Designing a minibinder against a YbjN domain-containing protein

Our target is a YbjN domain-containing protein from a Rhodobiaceae bacterium: MITRLVAATVFMIFAGNLAHAENLTADNPESIAAAIRDMGYRAEMTTDSKGKPKIASSAEGVNFSIYFYGCDEKNLGCDSIQLQAGFDFNKGLPDSVATDWNSRKRYAKAAMTKDGDPIIRFDVNLDKDGVSRSNFEDTFKIWSLLLVQFKQHIGWKG

We start from this 90-residue minibinder: MSSPSPLTEAYLVALDQIIAELEHLGEDTTEARALLAAFADGDDDAFVALLSLERDYKDAVQRNGAPTEEDRARLRAKVRRRQRRRLARQ

Here is the predicted structure of the unmutated complex.
């Protein structure tokens, strides 16, 4: 509980300013990476194969990417993100792994590659006014729980 | 379908600690305890509802002051005993 360490006097002086901190939007990818780092997770800014912003991150022993969508021709002004983790198996898994997950779980949905490798994806709309930092933190905590449950669901050993 | 993973247990332990500290501060935790039990039984919507505990804890600390580190350590021991009993029944 890092917030309880803030000195009461300093907190009172800046509390109003912190309450007006800018929301997180996809058109500011570094703000999203910084929020993830502030929660104590790795977040590295990089680009995808088309030059769009991408964040390389990890949680719960799973490496994953955050892809940015709806970007303009300069790869700026993006409007949404997708958190995505893929899991490579030596032998593919049956498609029912994805359909079973999707029939019982909310928020993040599973897909299978043609080689039978499971993928879990979580799409988040961040256009216009975006979301508050606390809203994004809850989204990230939900994603983290689902990564744990998905590893167990697919039998992932690492 | 299967038993909770070791990492899901970490979420249960962390939430139980927050609830135990709220109880120590004199807060009513009846609903939170019911939600924690539901989450332990696989109800992910109970986990989402429990995400409000961070705000509730901040508010409780503002009203009552924070637990001491000695208090938190004692509460951690109680939380770990509850965890061991739960795992022994699985």
């Amino acid at each position: 509980m890092i917030t309880r360490l803030v000195a009461a006097t300093v907190f009172m002086i800046f509390a109003g300013n912190l309450a007006h901190a800018e929301n997180l939007t996809a058109d500011n990818p570094e703000s999203i990476a910084a929020a993830i780092r502030d929660m104590g997770y790795r977040a590295e800014m990089t680009t995808d194969s088309k030059g769009k912003p991408k964040i390389a991150s990890s949680a719960e022993g799973v490496n994953f990417s955050i892809y940015f969508y709806g970007c303009d021709e300069k790869n700026l002004g993006c409007d949404s993100i997708q958190l995505q983790a893929g899991f490579d198996f030596n032998k593919g898994l049956p498609d029912s792994v994805a359909t079973d997950w999707n029939s019982r779980k909310r928020y993040a949905k599973a897909a299978m590659t043609k080689d039978g490798d499971p993928i879990i994806r979580f799409d988040v709309n961040l256009d216009k006014d975006g979301v508050s930092r606390s809203n994004f933190e809850d989204t990230f905590k939900i994603w983290s729980l689902l990564l744990v449950q998905f590893k167990q669901h697919i039998g992932w050993k690492g | 379908m299967s038993s909770p993973s070791p990492l899901t247990e970490a979420y249960l332990v962390a939430l139980d600690q927050i609830i135990a500290e709220l109880e120590h501060l004199g807060e009513d935790t009846t609903e939170a305890r019911a939600l924690l039990a539901a989450f332990a039984d696989g109800d992910d919507d109970a986990f989402v509802a429990l995400l409000s505990l961070e705000r509730d804890y901040k508010d409780a600390v503002q009203r009552n002051g924070a637990p001491t580190e000695e208090d938190r350590a004692r509460l951690r021991a109680k939380v770990r005993r509850r965890q061991r009993r739960r795992l022994a029944r699985q």

Let's look at the site. The binder's third helix lies against a helix of the target, with F47 on target L145, V48 on target I142 and loop residue Y107, and L51 across target D138, K141 and I142. Salt bridges flank this patch: binder D44, D45 and E54 pair with target K105, R106 and K141, respectively. From the binder's first helix, L7 reaches target V148, and Y11 meets target E60 and L145.

Every structure here is computed, and every verdict on binding comes from a predicted interface, with nothing measured. Each candidate is built on, and compared with, the best design so far, which I'll call the template. All changes are to the binder.

Candidate 1. A quick look at Y11V: it is predicted to hurt binding badly. The tyrosine hydrogen-bonds to target E60 and rests against both E60 and L145. With valine, the binder can't be placed reliably on the target. Valine has neither the ring nor the hydroxyl, and its branched shape suits helices poorly, so any of these could be the cause.

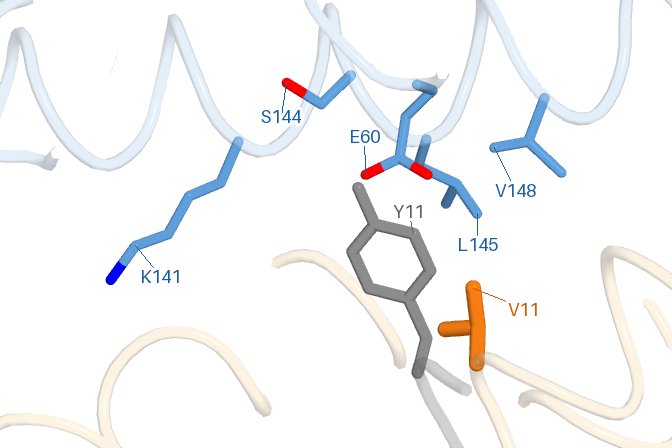
Y11V near target E60, L145 and V148, with the old side chain in gray, the new one in orange and target residues in blue. In every panel, a dashed line is a polar contact in that particular model; the discussion ignores those that don't recur across predictions.

Candidate 2. If we build in L51K, the target is expected to find this binder a far looser partner. Leucine lies against target D138, K141 and I142, while the lysine version has no convincing docking position. You might hope for a salt bridge to D138, but a positive charge beside K141 and the nonpolar I142 probably costs too much.

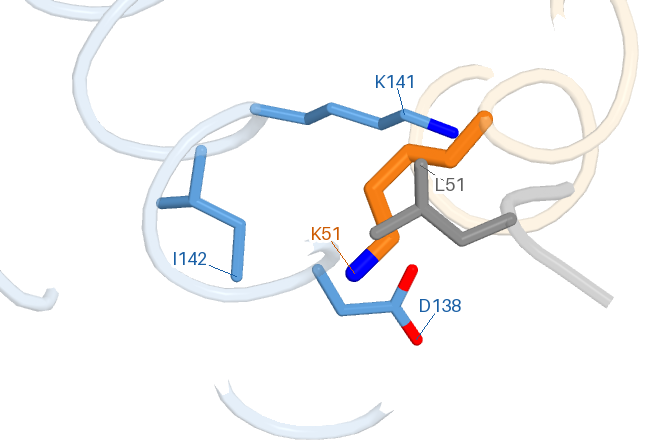
L51K beside target D138, K141 and I142.

Candidate 3. S2L and D44Q, applied together, yield a looser predicted binder. S2, in the opening loop, only grazes target Q152, whereas D44 pairs with target K105 and hydrogen-bonds to Q149. The new arrangement is uncertain. I suspect the longer glutamine fits that polar spot poorly, but we can't separate the two changes.

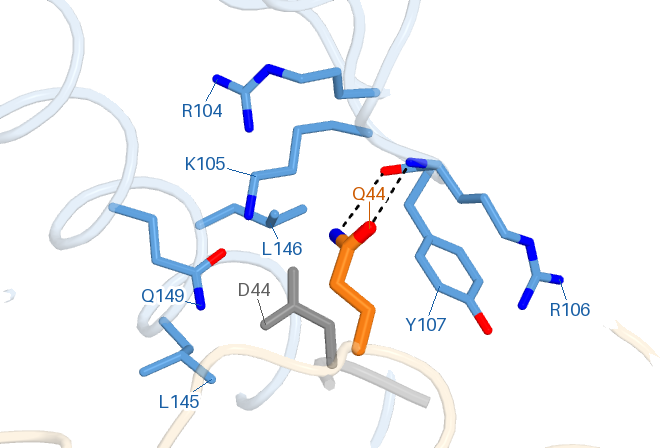
D44Q among target K105, R106, Y107 and Q149.

Candidate 4. Think of Y11F with L15F as a predicted upgrade to binding. Without its hydroxyl, residue 11 loses the hydrogen bond to target E60, and the ring leaves E60 and L145 for target K141. The binder shifts, and its L7 gains contact with target S144. Residue 15 has no lasting target contact before or after, so any effect it has is presumably indirect. Both changes go into the template.

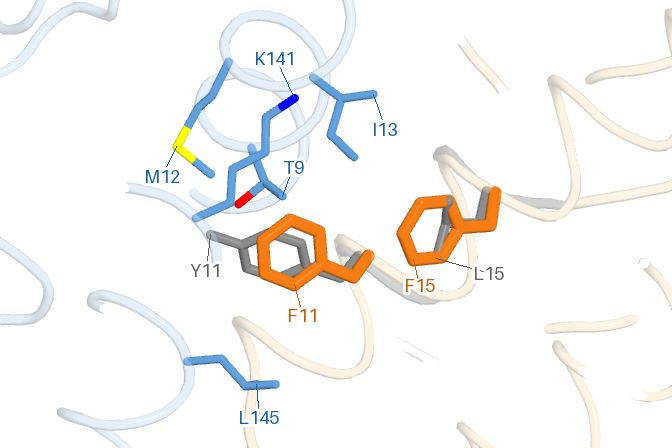
Y11F and L15F, with target T9, M12, I13, K141 and L145.

Candidate 5. Next is the L7D, F11W and D44E variant. The computed verdict: a severely impaired binder. In the template, L7 nestles against target E60, S144 and V148, F11 leans on K141, and D44 holds K105 and Q149. The variant finds no dependable fit. Aspartate at 7 plausibly sacrifices nonpolar contact and repels target E60, though the other changes may contribute.

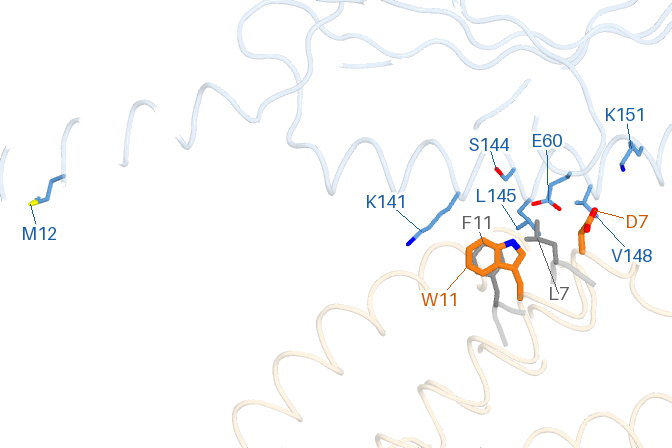
L7D and F11W near target E60, K141, S144 and V148.

Candidate 6. Under P6E, D44G and D45H, predicted affinity drops sharply. P6 has no regular partner on the target, but the aspartates form salt bridges to target K105 and R106. Glycine and histidine offer that positive loop no negative charge, and glycine may also loosen the helix. This remains inference, since the modelled complex is unreliable.

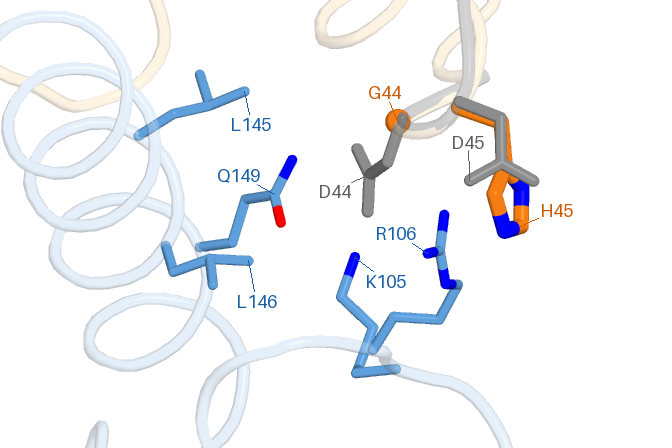
D44G and D45H beside target K105, R106 and Q149.

Candidate 7. A quick pass on A10G, F11Y and F47Q: together they seem, in the prediction, to hurt binding greatly. In the template, A10 brushes target T9, F11 meets K141, and F47 covers K141, I142 and L145. No clear placement emerges afterward. Putting polar glutamine on that largely greasy patch is a likely cost, although it isn't tested alone.

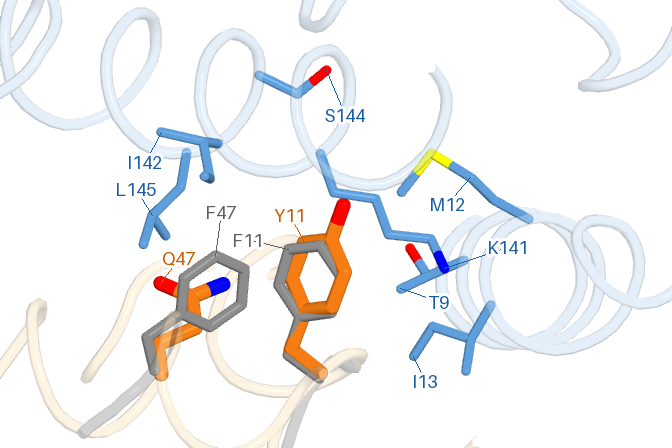
F11Y and F47Q near target K141, I142 and L145.

Candidate 8. If F11L, I18R and E54M go in, we get a much looser predicted partner. We remove the ring lying on target K141, put a charge at a nonpolar position with no stable target contact, and take away a glutamate near target D138. Any relief of that repulsion apparently falls short. With no trustworthy structure, we can't say which change does the damage.

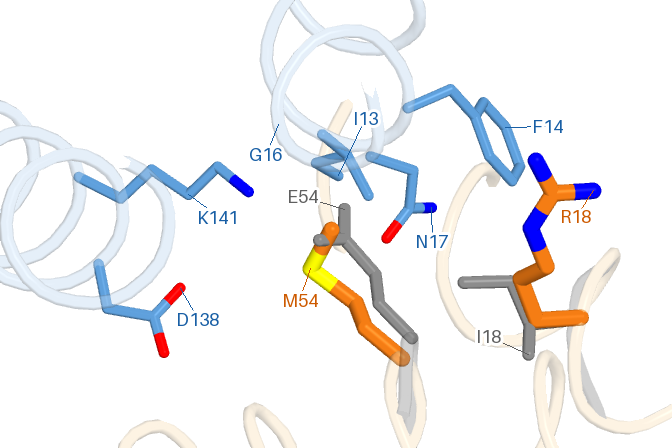
E54M and I18R, with target I13, F14, D138 and K141.

Candidate 9. D44E, applied alone, yields a binder modelled as looser. Glutamate keeps the salt bridge to target K105 and lies against that lysine, but the hydrogen bond to target Q149 disappears and the binder shifts. The charge is the same and the side chain is one carbon longer, which suggests that reach matters here.

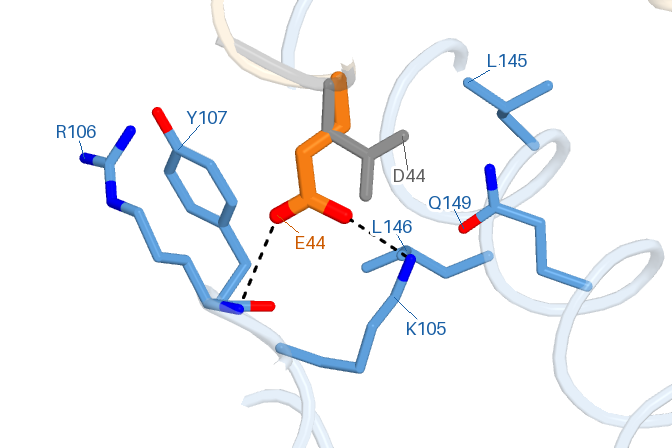
D44E beside target K105, R106 and Q149.

Candidate 10. Think of S5Q, A14Y and E54L as a large downgrade to predicted binding. In the template, S5 skims target V148, A14 has no persistent contact, and E54 sits near the like-charged target D138. The variant's position on the target is unresolved, and the old contacts don't explain the loss.

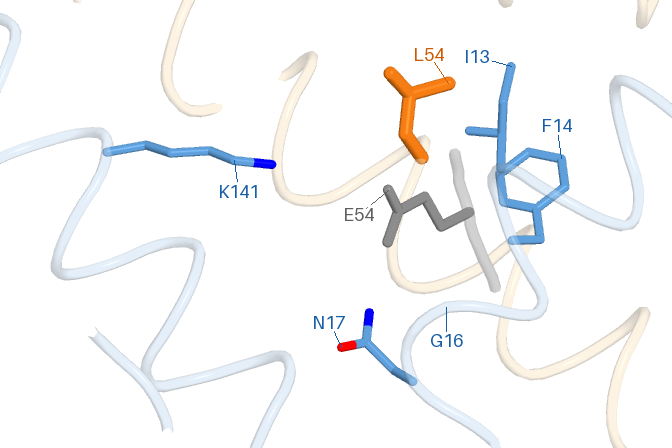
E54L near target I13, F14, N17 and K141.

Candidate 11. Now the R80G variant. The predicted verdict: a roughly equivalent binder. This position is in the fourth helix, and neither arginine nor glycine engages the target steadily, which fits the lack of effect. The template keeps its arginine.

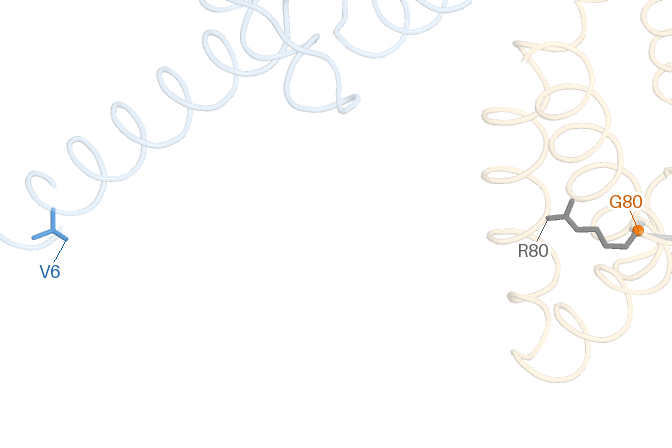
R80G, shown with target V6.

Candidate 12. Under E54K, K58R and R80L, computed affinity moves far downward. K58 and R80 have no settled target partners, and E54 lies near target D138. Reversing its charge might attract D138, but it might also repel target K141. The prediction gives us no credible complex in which to check, and the blame may be shared.

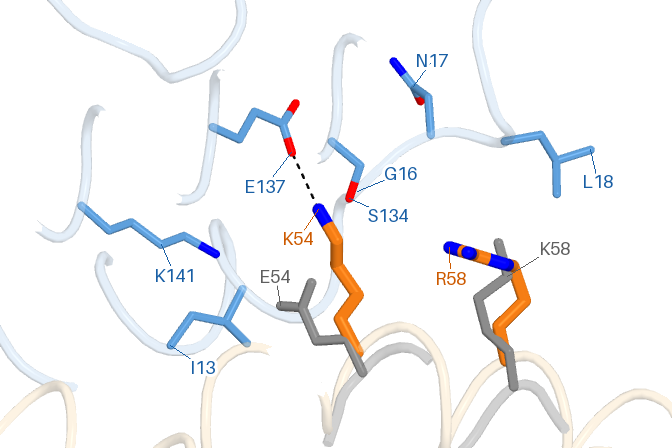
E54K and K58R, with target I13, S134, E137 and K141.

Candidate 13. A quick look at L51H: it is expected to weaken binding greatly. Leucine's fit against target D138, K141 and I142 gives way to an ill-defined interface. Histidine is rigid and polar. Taken with the lysine result, this suggests a preference for an aliphatic side chain, despite the charged neighbours.

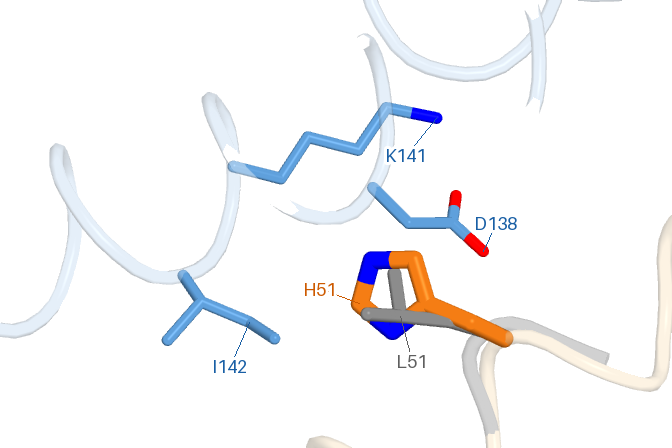
L51H beside target D138, K141 and I142.

Candidate 14. If we introduce A10L, F11A and K58N, the target is predicted to hold the binder far more loosely. A10 only brushes target T9 and K58 has no consistent contact, while F11 rests on target K141. The variant doesn't dock convincingly. Losing the ring would echo Y11V, though crowding from leucine at 10 is also possible.

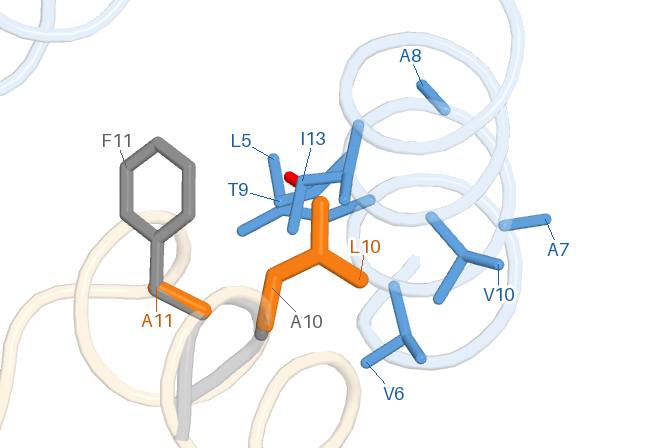
F11A and A10L near target V6, T9, V10 and I13.

Candidate 15. F11Y, applied by itself, yields a tighter predicted binder and becomes the template. The tyrosine has only slight contact with target K141, so its own contacts don't explain the gain. The binder shifts: its R55 forms a salt bridge with target D138, and its D44 trades the hydrogen bond to target Q149 for one to the R106 backbone, also meeting Y107. Binder F47 lets go of target K141, and L51 of target I142. Notice that we now differ from the start only by L15F, so that change earns the net gain. Suspicion in candidate 7 also moves toward A10G and F47Q.

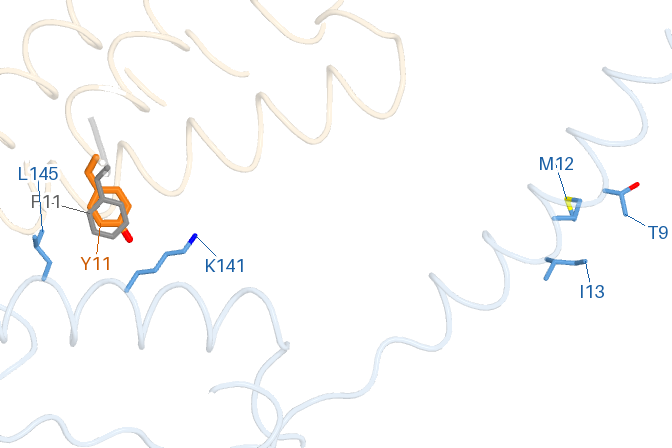
F11Y, with target T9, M12, I13, K141 and L145.

Candidate 16. Think of D44N, K58E and K78E as an upgrade to modelled binding. Asparagine gives up aspartate's contacts with target K105, R106 and Y107, but restores the hydrogen bond to Q149. As the binder moves, its F47 regains target K141, its L51 loses that residue, and its R55 parts from target D138. Positions 58 and 78 have no sustained target contact before or after. Asparagine's length may suit position 44, but the credit belongs to the group, and we keep all three.

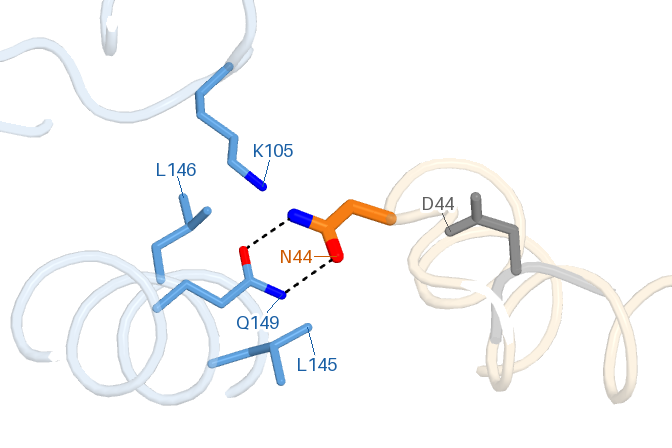
D44N beside target K105, L145, L146 and Q149.

That gives us the best design overall, which carries L15F, D44N, K58E and K78E and is predicted to bind far better than the start, with a confidently modelled interface: MSSPSPLTEAYLVAFDQIIAELEHLGEDTTEARALLAAFADGDNDAFVALLSLERDYEDAVQRNGAPTEEDRARLRAEVRRRQRRRLARQ

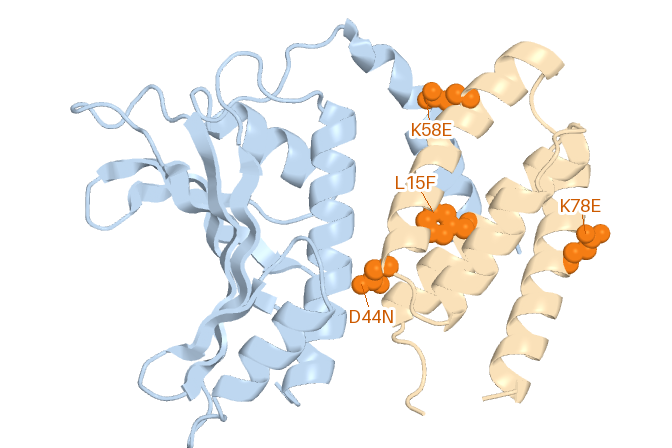
The whole final complex, with the target in pale blue, the binder in pale orange and side chains that differ from the start as orange spheres.

So what does this target want? The predictions favor nonpolar side chains along its helix. Binder L7 sits against target E60, S144, L145 and V148, binder F47 against K141, I142 and L145, and binder V48 against Y107 and I142. They also favor leucine at 51, against target D138, and an aromatic ring at 11, preferably tyrosine, against target K141. Phenylalanine at 15 helps, apparently indirectly.

Around that patch, they favor a short polar residue at 44, aspartate or asparagine, within reach of target Q149 or K105. The final binder also keeps D45 paired with target R106 and E54 with target K141, while its E54 and Y57 rest on target I13, though none of these is tested alone.

The clearest things to avoid are valine at 11, lysine or histidine at 51, and the longer glutamate at 44. Polar replacements at 7 or 47, and loss of the acid at 45 or 54, also accompany much weaker predicted binding, but that evidence comes only from combined changes.